A nanobody against the mannitol-specific phosphotransferase enzyme IIA component

The surface this nanobody covers is a patch of helices and neighboring loops, where hydrophobic side chains mix with polar and charged ones. It belongs to the mannitol-specific enzyme IIA component of the bacterial phosphotransferase system. Nothing here is measured in a lab: the structures are predictions, and each effect is judged by how a model rates the interface.

Target sequence: MEIQKSLIKINQNFSNKEEAIKYCGSLLVDGGYVKPNYISAMIERDRELSVYMGNFIAIPHGTDESKKEVLKTGVAIVQVPRGVNFGTVENPKIATMLFGIAGIKEEHLELIQKISIFCADVDNVVKLADAQTIEEIAKYFEN

Starting nanobody: QVQLVESGGGLVQPGRSLRLSCAASGYTYYVLTSAWYRQAPGKQRELVASINLFENIDYADSVKGRFTISRDNGKNTVYLQMNSLKPEDTAVYYCNVHDGYYWGQGTQVTVSS

This is the structural model for those sequences.
């Protein structure tokens, strides 16, 4: 998985999950990875089936139909040390790391798989959320 | 290539139970979300339940408390336990993995006297 440091943002704060998803999408738009309509598809995708994965991570991505909005494969990594709730008040689902993704063809599935394997060990998610620099975060994904 | 095979459907009386199975082959683990969808005649396909690698589970409101999704990693199989079945649960049930990419062919569930 090739990581672009320009798509890594640390110390972000969001009031709600919609704001967080839009931010991830905006990084992908601004980097030339997706067309602007992909952001709406990311919101729609979360409403169909939550993009919260557990272990304090979420993986925002678009609907299957939004593949036409993807220009190139990429991942935006957003650190949210204070967390953002992807659940309800009664059943909170707190994410401290967000991985906004887009993939040509089936490449988004490979990204989700790699991220999920790494983050299945919650200690790895803690290390990402505690990272002090973009370089520390990038280092974990340089394989 | 992932292959999904659903089984366990059938005709049952209201109030009874069925257990659906989705066996995956060509893929050695469920790191992505696995889901059950259903489609009744003349209706759009709807999400019923989902489970991911981290055991994060979601249910449609219409089935909460009656249906349970579970996973057996050793058998590479996802289950849907359907209790207290109603005529409204009549549909073709589809297994789905990898965020909508791989679909099974479906298994019919009919709840009727």
């Amino acid at each position: 998985m090739e990581i672009q440091k320009s798509l890594i943002k640390i110390n972000q704060n969001f009031s709600n999950k919609e704001e967080a998803i839009k931010y991830c999408g905006s990084l992908l738009v601004d980097g030339g990875y997706v067309k602007p309509n992909y952001i709406s598809a990311m919101i729609e995708r979360d409403r169909e089936l939550s993009v919260y994965m557990g272990n304090f991570i979420a993986i925002p991505h678009g609907t299957d139909e939004s593949k036409k909005e993807v220009l190139k494969t990429g991942v935006a990594i957003v650190q949210v040390p204070r967390g953002v709730n992807f659940g309800t008040v009664e059943n909170p689902k707190i994410a401290t790391m967000l991985f906004g993704i887009a993939g040509i063809k089936e490449e988004h599935l490979e990204l989700i798989q790699k991220i999920s394997i790494f983050c299945a060990d919650v200690d790895n998610v803690v290390k990402l959320a505690d990272a002090q620099t973009i370089e520390e975060i990038a280092k974990y994904f340089e394989n | 290539q992932v292959q999904l095979v659903e089984s366990g459907g059938g005709l049952v009386q209201p109030g009874r139970s069925l257990r659906l199975s989705c066996a995956a082959s060509g893929y050695t683990y469920y790191v992505l979300t696995s889901a059950w969808y259903r489609q009744a005649p003349g209706k759009q396909r709807e999400l019923v339940a989902s489970i991911n690698l981290f055991e994060n589970i979601d249910y449609a409101d219409s089935v909460k408390g009656r249906f349970t999704i579970s996973r057996d990693n050793g058998k590479n199989t996802v289950y849907l336990q359907m209790n207290s079945l109603k005529p409204e649960d009549t549909a073709v049930y589809y297994c789905n993995v990898h965020d909508g990419y791989y679909w099974g062919q479906g298994t019919q569930v009919t709840v009727s006297s």

Numbering runs sequentially along each chain, with no antibody scheme. Every replacement is in the nanobody, and each mutant is compared with the parent, meaning the best design so far. The model cannot place the starting nanobody on the target with confidence.

The first mutant combines Leu32Ile in CDR1 with Asn52Lys in CDR2, and it is less likely to bind, by the model. One replacement moves a branch point and the other adds a long, positive side chain. Neither mutant nor parent docks reliably, so contacts cannot explain the difference.

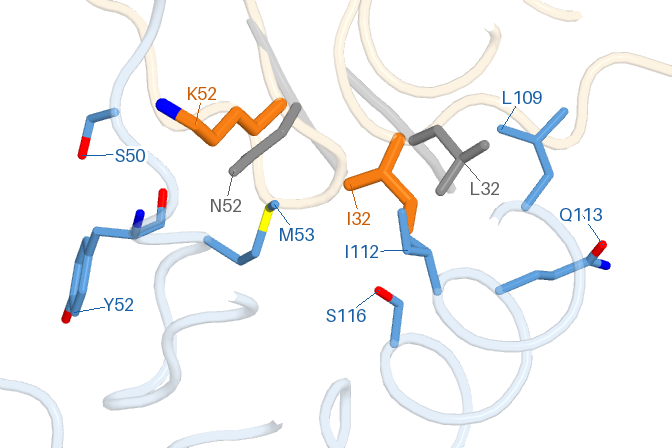
Leu32Ile and Asn52Lys near the target's Tyr52, Met53, Ile112 and Gln113, with old side chains gray, new ones orange and target residues blue. Only one of the repeated predictions is pictured each time, with dashes for its possible hydrogen bonds; only those that persist from model to model count as bonds in the text.

Phe54Leu in CDR2 with Asp99Ala in CDR3 is expected to hurt. The pair removes an aromatic ring and a negative charge, and the binding position remains uncertain.

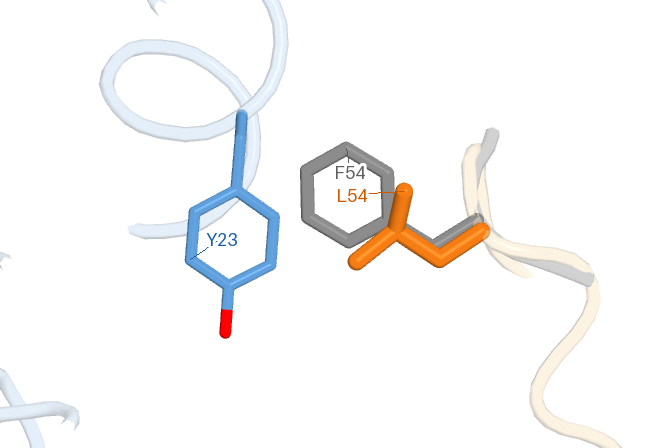
Phe54Leu near the target's Tyr23, with the old binder overlaid on the new pose.

Ser50Met and Phe54Lys, both in CDR2, are disfavored by the calculation. A small hydroxyl gives way to a long hydrophobic chain, and the ring to a charge. Both mutants lacking Phe54 have lost ground, though neither isolates that change or has a dependable pose.

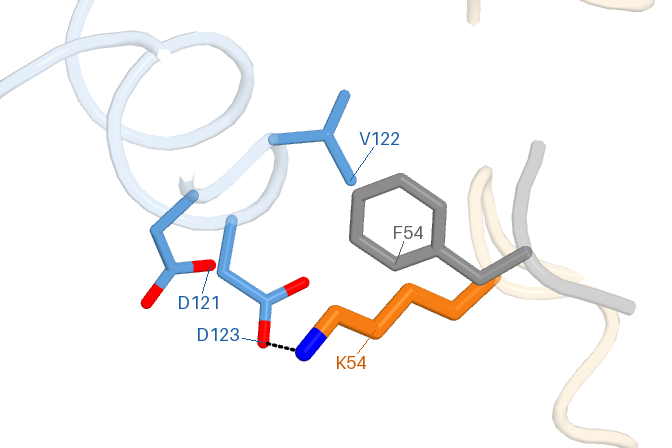
Phe54Lys near the target's Asp121, Val122 and Asp123, with the old binder overlaid on the new pose.

With Tyr29Ile in CDR1 and Asp99His in CDR3, the nanobody is inferior by the score. It again gives up a ring and an acid, with no trustworthy contacts to show which matters.

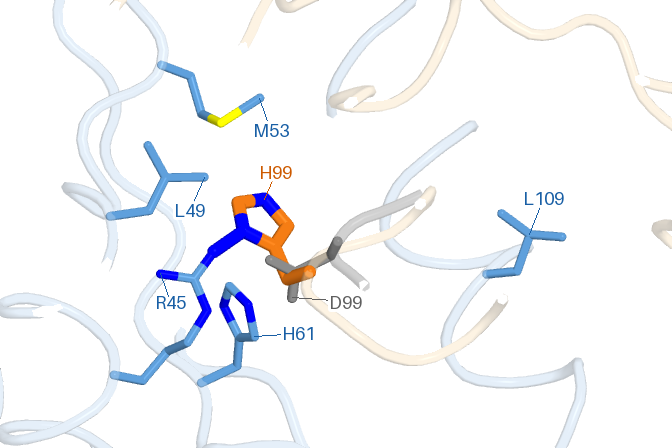
Asp99His with the target's Arg45, Leu49, Met53, His61 and Leu109.

Leu32Met in CDR1 plus Ile57Phe in CDR2 leaves the prediction about where it was. Both positions stay hydrophobic, and the docking stays unresolved.

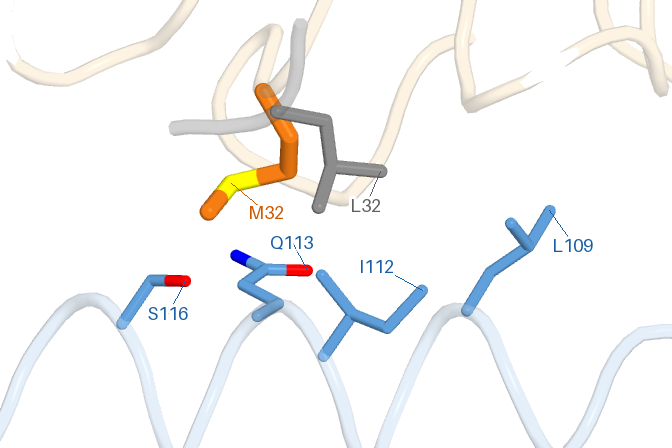
Leu32Met with the target's Leu109, Ile112, Gln113 and Ser116.

Ile57Glu in CDR2 and His98Trp in CDR3 are together expected to make little difference. Adding an acid and a larger ring still gives no settled placement.

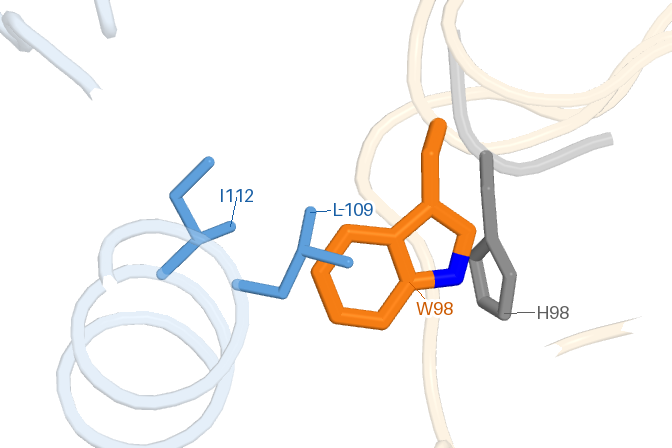
His98Trp with the target's Leu109 and Ile112.

Tyr29Asn in CDR1 with Tyr101Asp in CDR3 is roughly neutral by the calculation. Two rings become small polar groups, but a tie between poorly placed designs says little about either position. The starting sequence remains the parent.

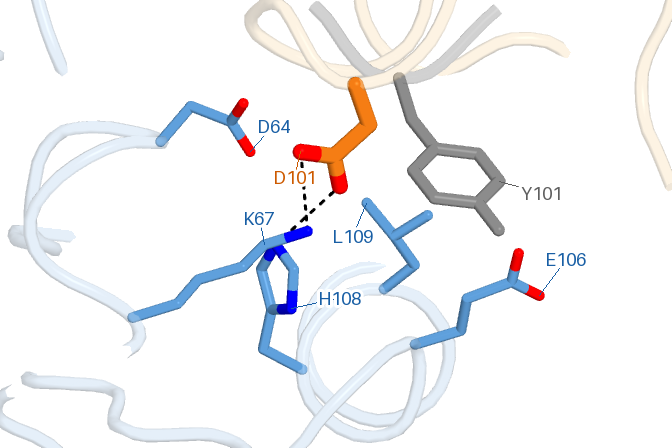
Tyr101Asp with the target's Asp64, Lys67, Glu106, His108 and Leu109.

Tyr30Val in CDR1 with His98Pro in CDR3 is far more likely to bind, by the model, and becomes the parent. A defined interface now appears, in which Pro98 rests against the target's Leu49 while Val30 has no consistent partner. Proline offers a nonpolar ring that suits leucine, and it may also stiffen CDR3 in a useful shape. Removing the bulky tyrosine could matter too, so the credit belongs to the pair.

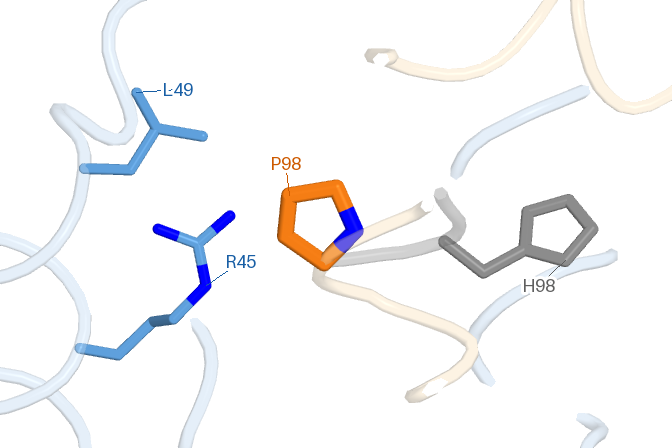
His98Pro with the target's Arg45 and Leu49, with the old binder overlaid on the new pose.

Asp99Tyr and Gly100Lys, side by side in CDR3, are expected to hurt badly. In the parent, Asp99 forms a salt bridge with the target's Arg45, hydrogen bonds to His61, lies against His61 and Ile112, and makes a backbone hydrogen bond to His108. Gly100 only grazes the target's Leu109. The mutant loses its defined pose. Tyrosine cannot supply the charge that arginine pairs with, which may contribute, though the lysine arrives at the same time.

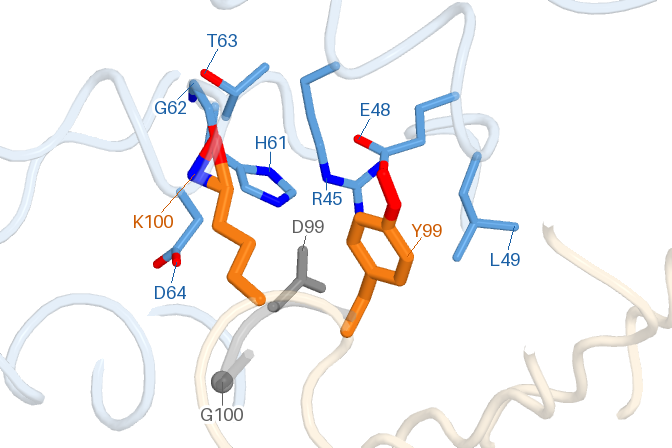
Asp99Tyr and Gly100Lys with the target's Arg45, Leu49, His61 and Asp64.

Ser50Asn in CDR2 with Asp99Gly in CDR3 is strongly disfavored by the calculation. The parent's Ser50 sits against the target's Leu49, where a larger amide may fit poorly. Glycine leaves no side chain to meet the target's Arg45, His61 or Ile112, and could loosen the loop. Once more the model cannot settle on a placement.

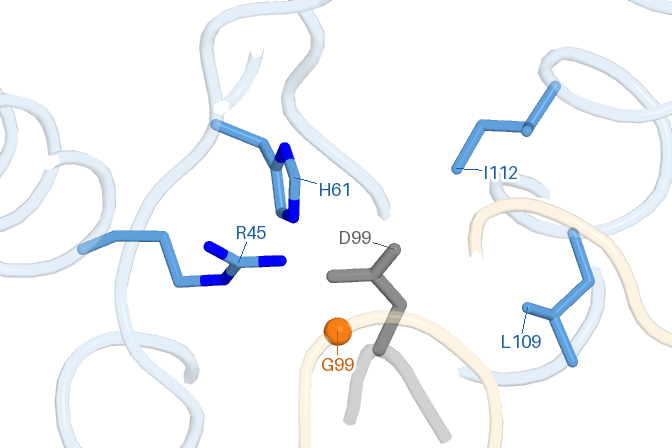
Asp99Gly with the target's Arg45, His61, Leu109 and Ile112.

Thr33Ile in CDR1 with Asn52Pro in CDR2 is expected to give a much weaker binder. Ile33 makes fuller contact with the target's Leu49 and Met53, which threonine merely brushes. However, Asn52 lies against Met53 and hydrogen bonds to its backbone, whereas Pro52 keeps no stable contact. The nanobody's Leu32 also leaves the target's Gln113. Proline has no hydrogen bond donor and may distort CDR2, plausibly outweighing the added packing.

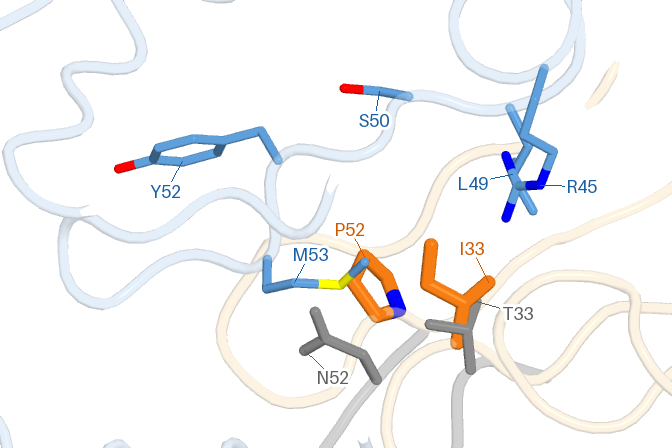
Thr33Ile and Asn52Pro with the target's Arg45, Leu49, Tyr52 and Met53.

The mutant with Phe54Tyr in CDR2 and Asp99Leu in CDR3 is inferior by the score. Phe54 nestles among the target's Met53, Gly54, Asn55, Ile57, Ser116, Cys119 and Ala120. Tyrosine keeps most of this and hydrogen bonds to the Ser116 backbone, but loses Cys119. Leu99 preserves the packing on His61 and Ile112 and the backbone bond to His108, while giving up the Arg45 salt bridge and the His61 hydrogen bond.

Elsewhere, the nanobody's Val2, Asn56 and Tyr102 gain contacts, and its Asp58 loses a salt bridge to the target's Lys93. The pose thus survives without an acid at 99, but the new contacts apparently do not repay the lost ones.

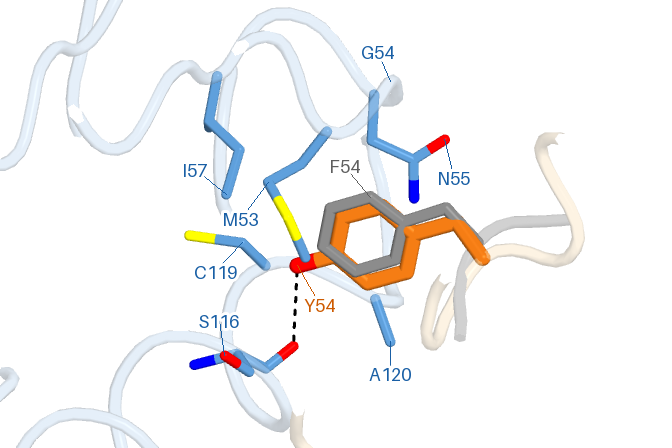
Phe54Tyr with the target's Met53, Ile57, Ser116, Cys119 and Ala120.

Asn56Asp in CDR2 with Gly100Lys in CDR3 is far superior by the score, and both are carried forward. Asn56 touches the target's Met53 and hydrogen bonds to the backbone of Tyr52. Asp56 instead lies against Tyr52, Met53 and Lys93, and forms a salt bridge with that lysine. Lys100, like glycine, only skims the target's Leu109.

The pose also shifts. The nanobody's Val30 reaches the target's Ile112, and Leu32 trades Gln113 for the more hydrophobic Met53 and Ile59. Hydrogen bonds from Asn52 to the target's Met53 and from Asp99 to its His108 are lost. The new charge pair and the repacking are likely reasons for the gain, although neither replacement is tested alone. Lys100 is evidently tolerated here, which points toward Asp99Tyr as the trouble in their earlier pairing.

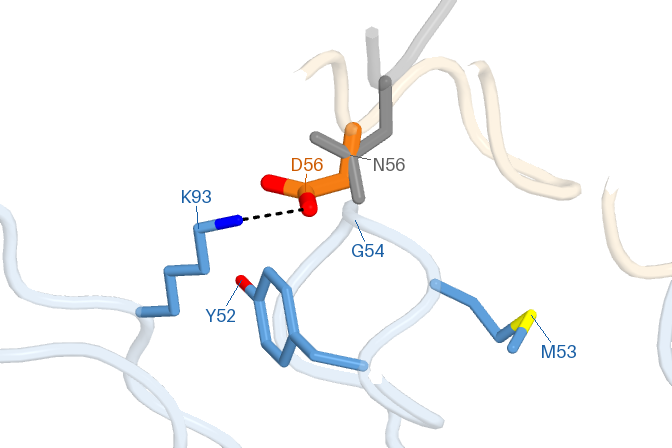
Asn56Asp with the target's Tyr52, Met53, Gly54 and Lys93.

Thr33Ile and Ser34Met, both in CDR1, make binding less likely, by the model. In this parent, Thr33 hydrogen bonds to the target's Arg45 and touches Leu49. Isoleucine keeps the Leu49 contact but has no hydroxyl for the arginine, a plausible cost. Neither serine nor methionine at 34 engages the target consistently, and the nanobody's Val30 slips off Ile112.

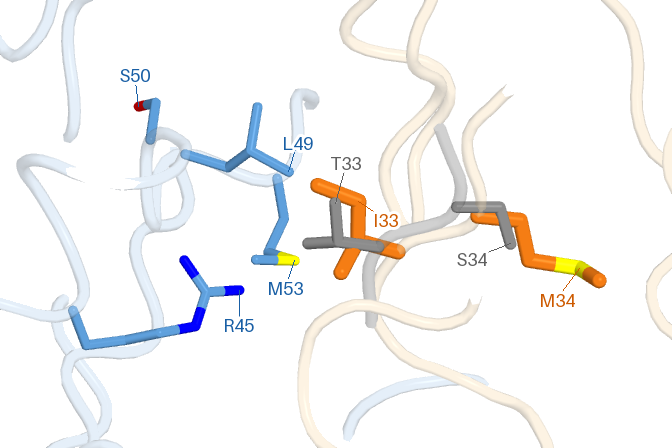
Thr33Ile and Ser34Met with the target's Arg45, Leu49, Ser50 and Met53.

Ser34Met in CDR1 with Ile57Thr in CDR2 is expected to be a stronger binder, and this mutant replaces the parent. Met34 again has no regular partner, and Thr57 just brushes the target's Lys93, where Ile57 has no lasting contact. These direct contacts hardly explain the gain, which may come from adjustments nearby.

The nanobody's Tyr29 now meets the target's Glu110, the Val30 backbone hydrogen bonds to Gln113, and Ser50 touches Leu49. Contacts from Val30 to Ile112 and Thr33 to Leu49 disappear, as does the Asp58 salt bridge to Lys93. Since Met34 is acceptable here, Thr33Ile is the likelier culprit in the previous mutant.

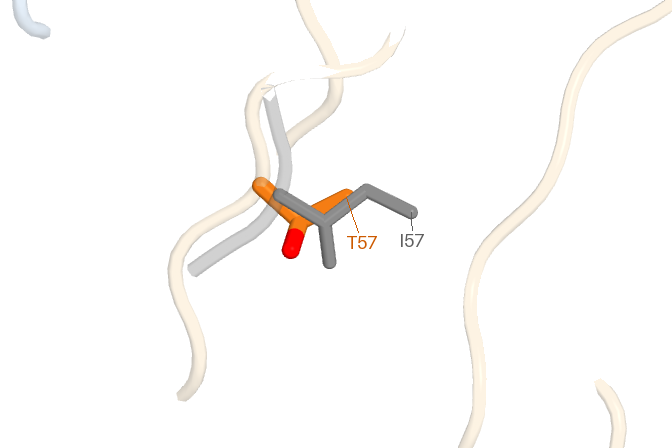
Close-up of Ile57Thr, with no target residue near enough to be drawn.

That mutant is the best overall. It carries Tyr30Val, Ser34Met, Asn56Asp, Ile57Thr, His98Pro and Gly100Lys, has a confidently predicted interface, and is far more likely to bind than the start, by the model.

Final nanobody: QVQLVESGGGLVQPGRSLRLSCAASGYTYVVLTMAWYRQAPGKQRELVASINLFEDTDYADSVKGRFTISRDNGKNTVYLQMNSLKPEDTAVYYCNVPDKYYWGQGTQVTVSS

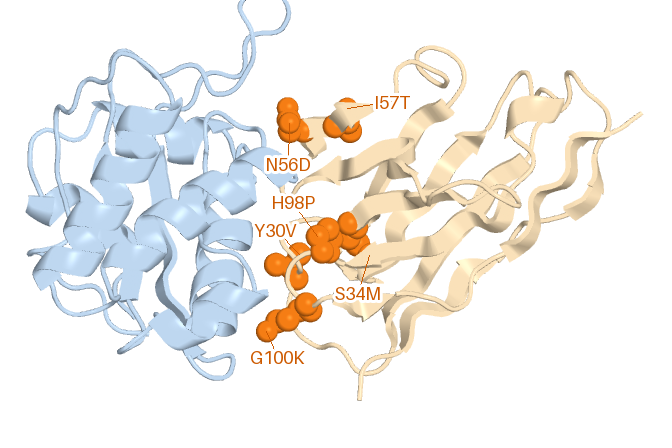
The whole final complex, with the target pale blue, the nanobody pale orange and side chains that differ from the start as orange spheres.

On this target, the predictions favor hydrophobic packing supported by acids that meet positive residues. The nanobody's Phe54 makes the broadest contact, between the loop carrying the target's Met53 and the helix carrying Ile115, Ser116, Cys119 and Ala120. Leucines at nanobody positions 32 and 53 also cover Met53, while Leu47, Ser50 and Pro98 gather around the target's Leu49. Tyr29 and Val30 lie along the helix at the target's Gln113, and Tyr101 rests on its Asp64.

For polar contacts, the model favors Asp99 facing the target's Arg45 and His61, the Thr33 hydroxyl also facing Arg45, and Asp56 facing Lys93. Asn52 supplies an amide for the target's backbone at Ser50 and Tyr52. Lys100 is a less certain asset, since it sits near the like charge of the target's Lys67.

The predictions argue against removing the acid at 99, replacing Phe54 or Asn52, or trading the hydroxyl at 33 for more hydrophobic bulk. Every mutant that does one of these is disfavored, although each also carries a second replacement.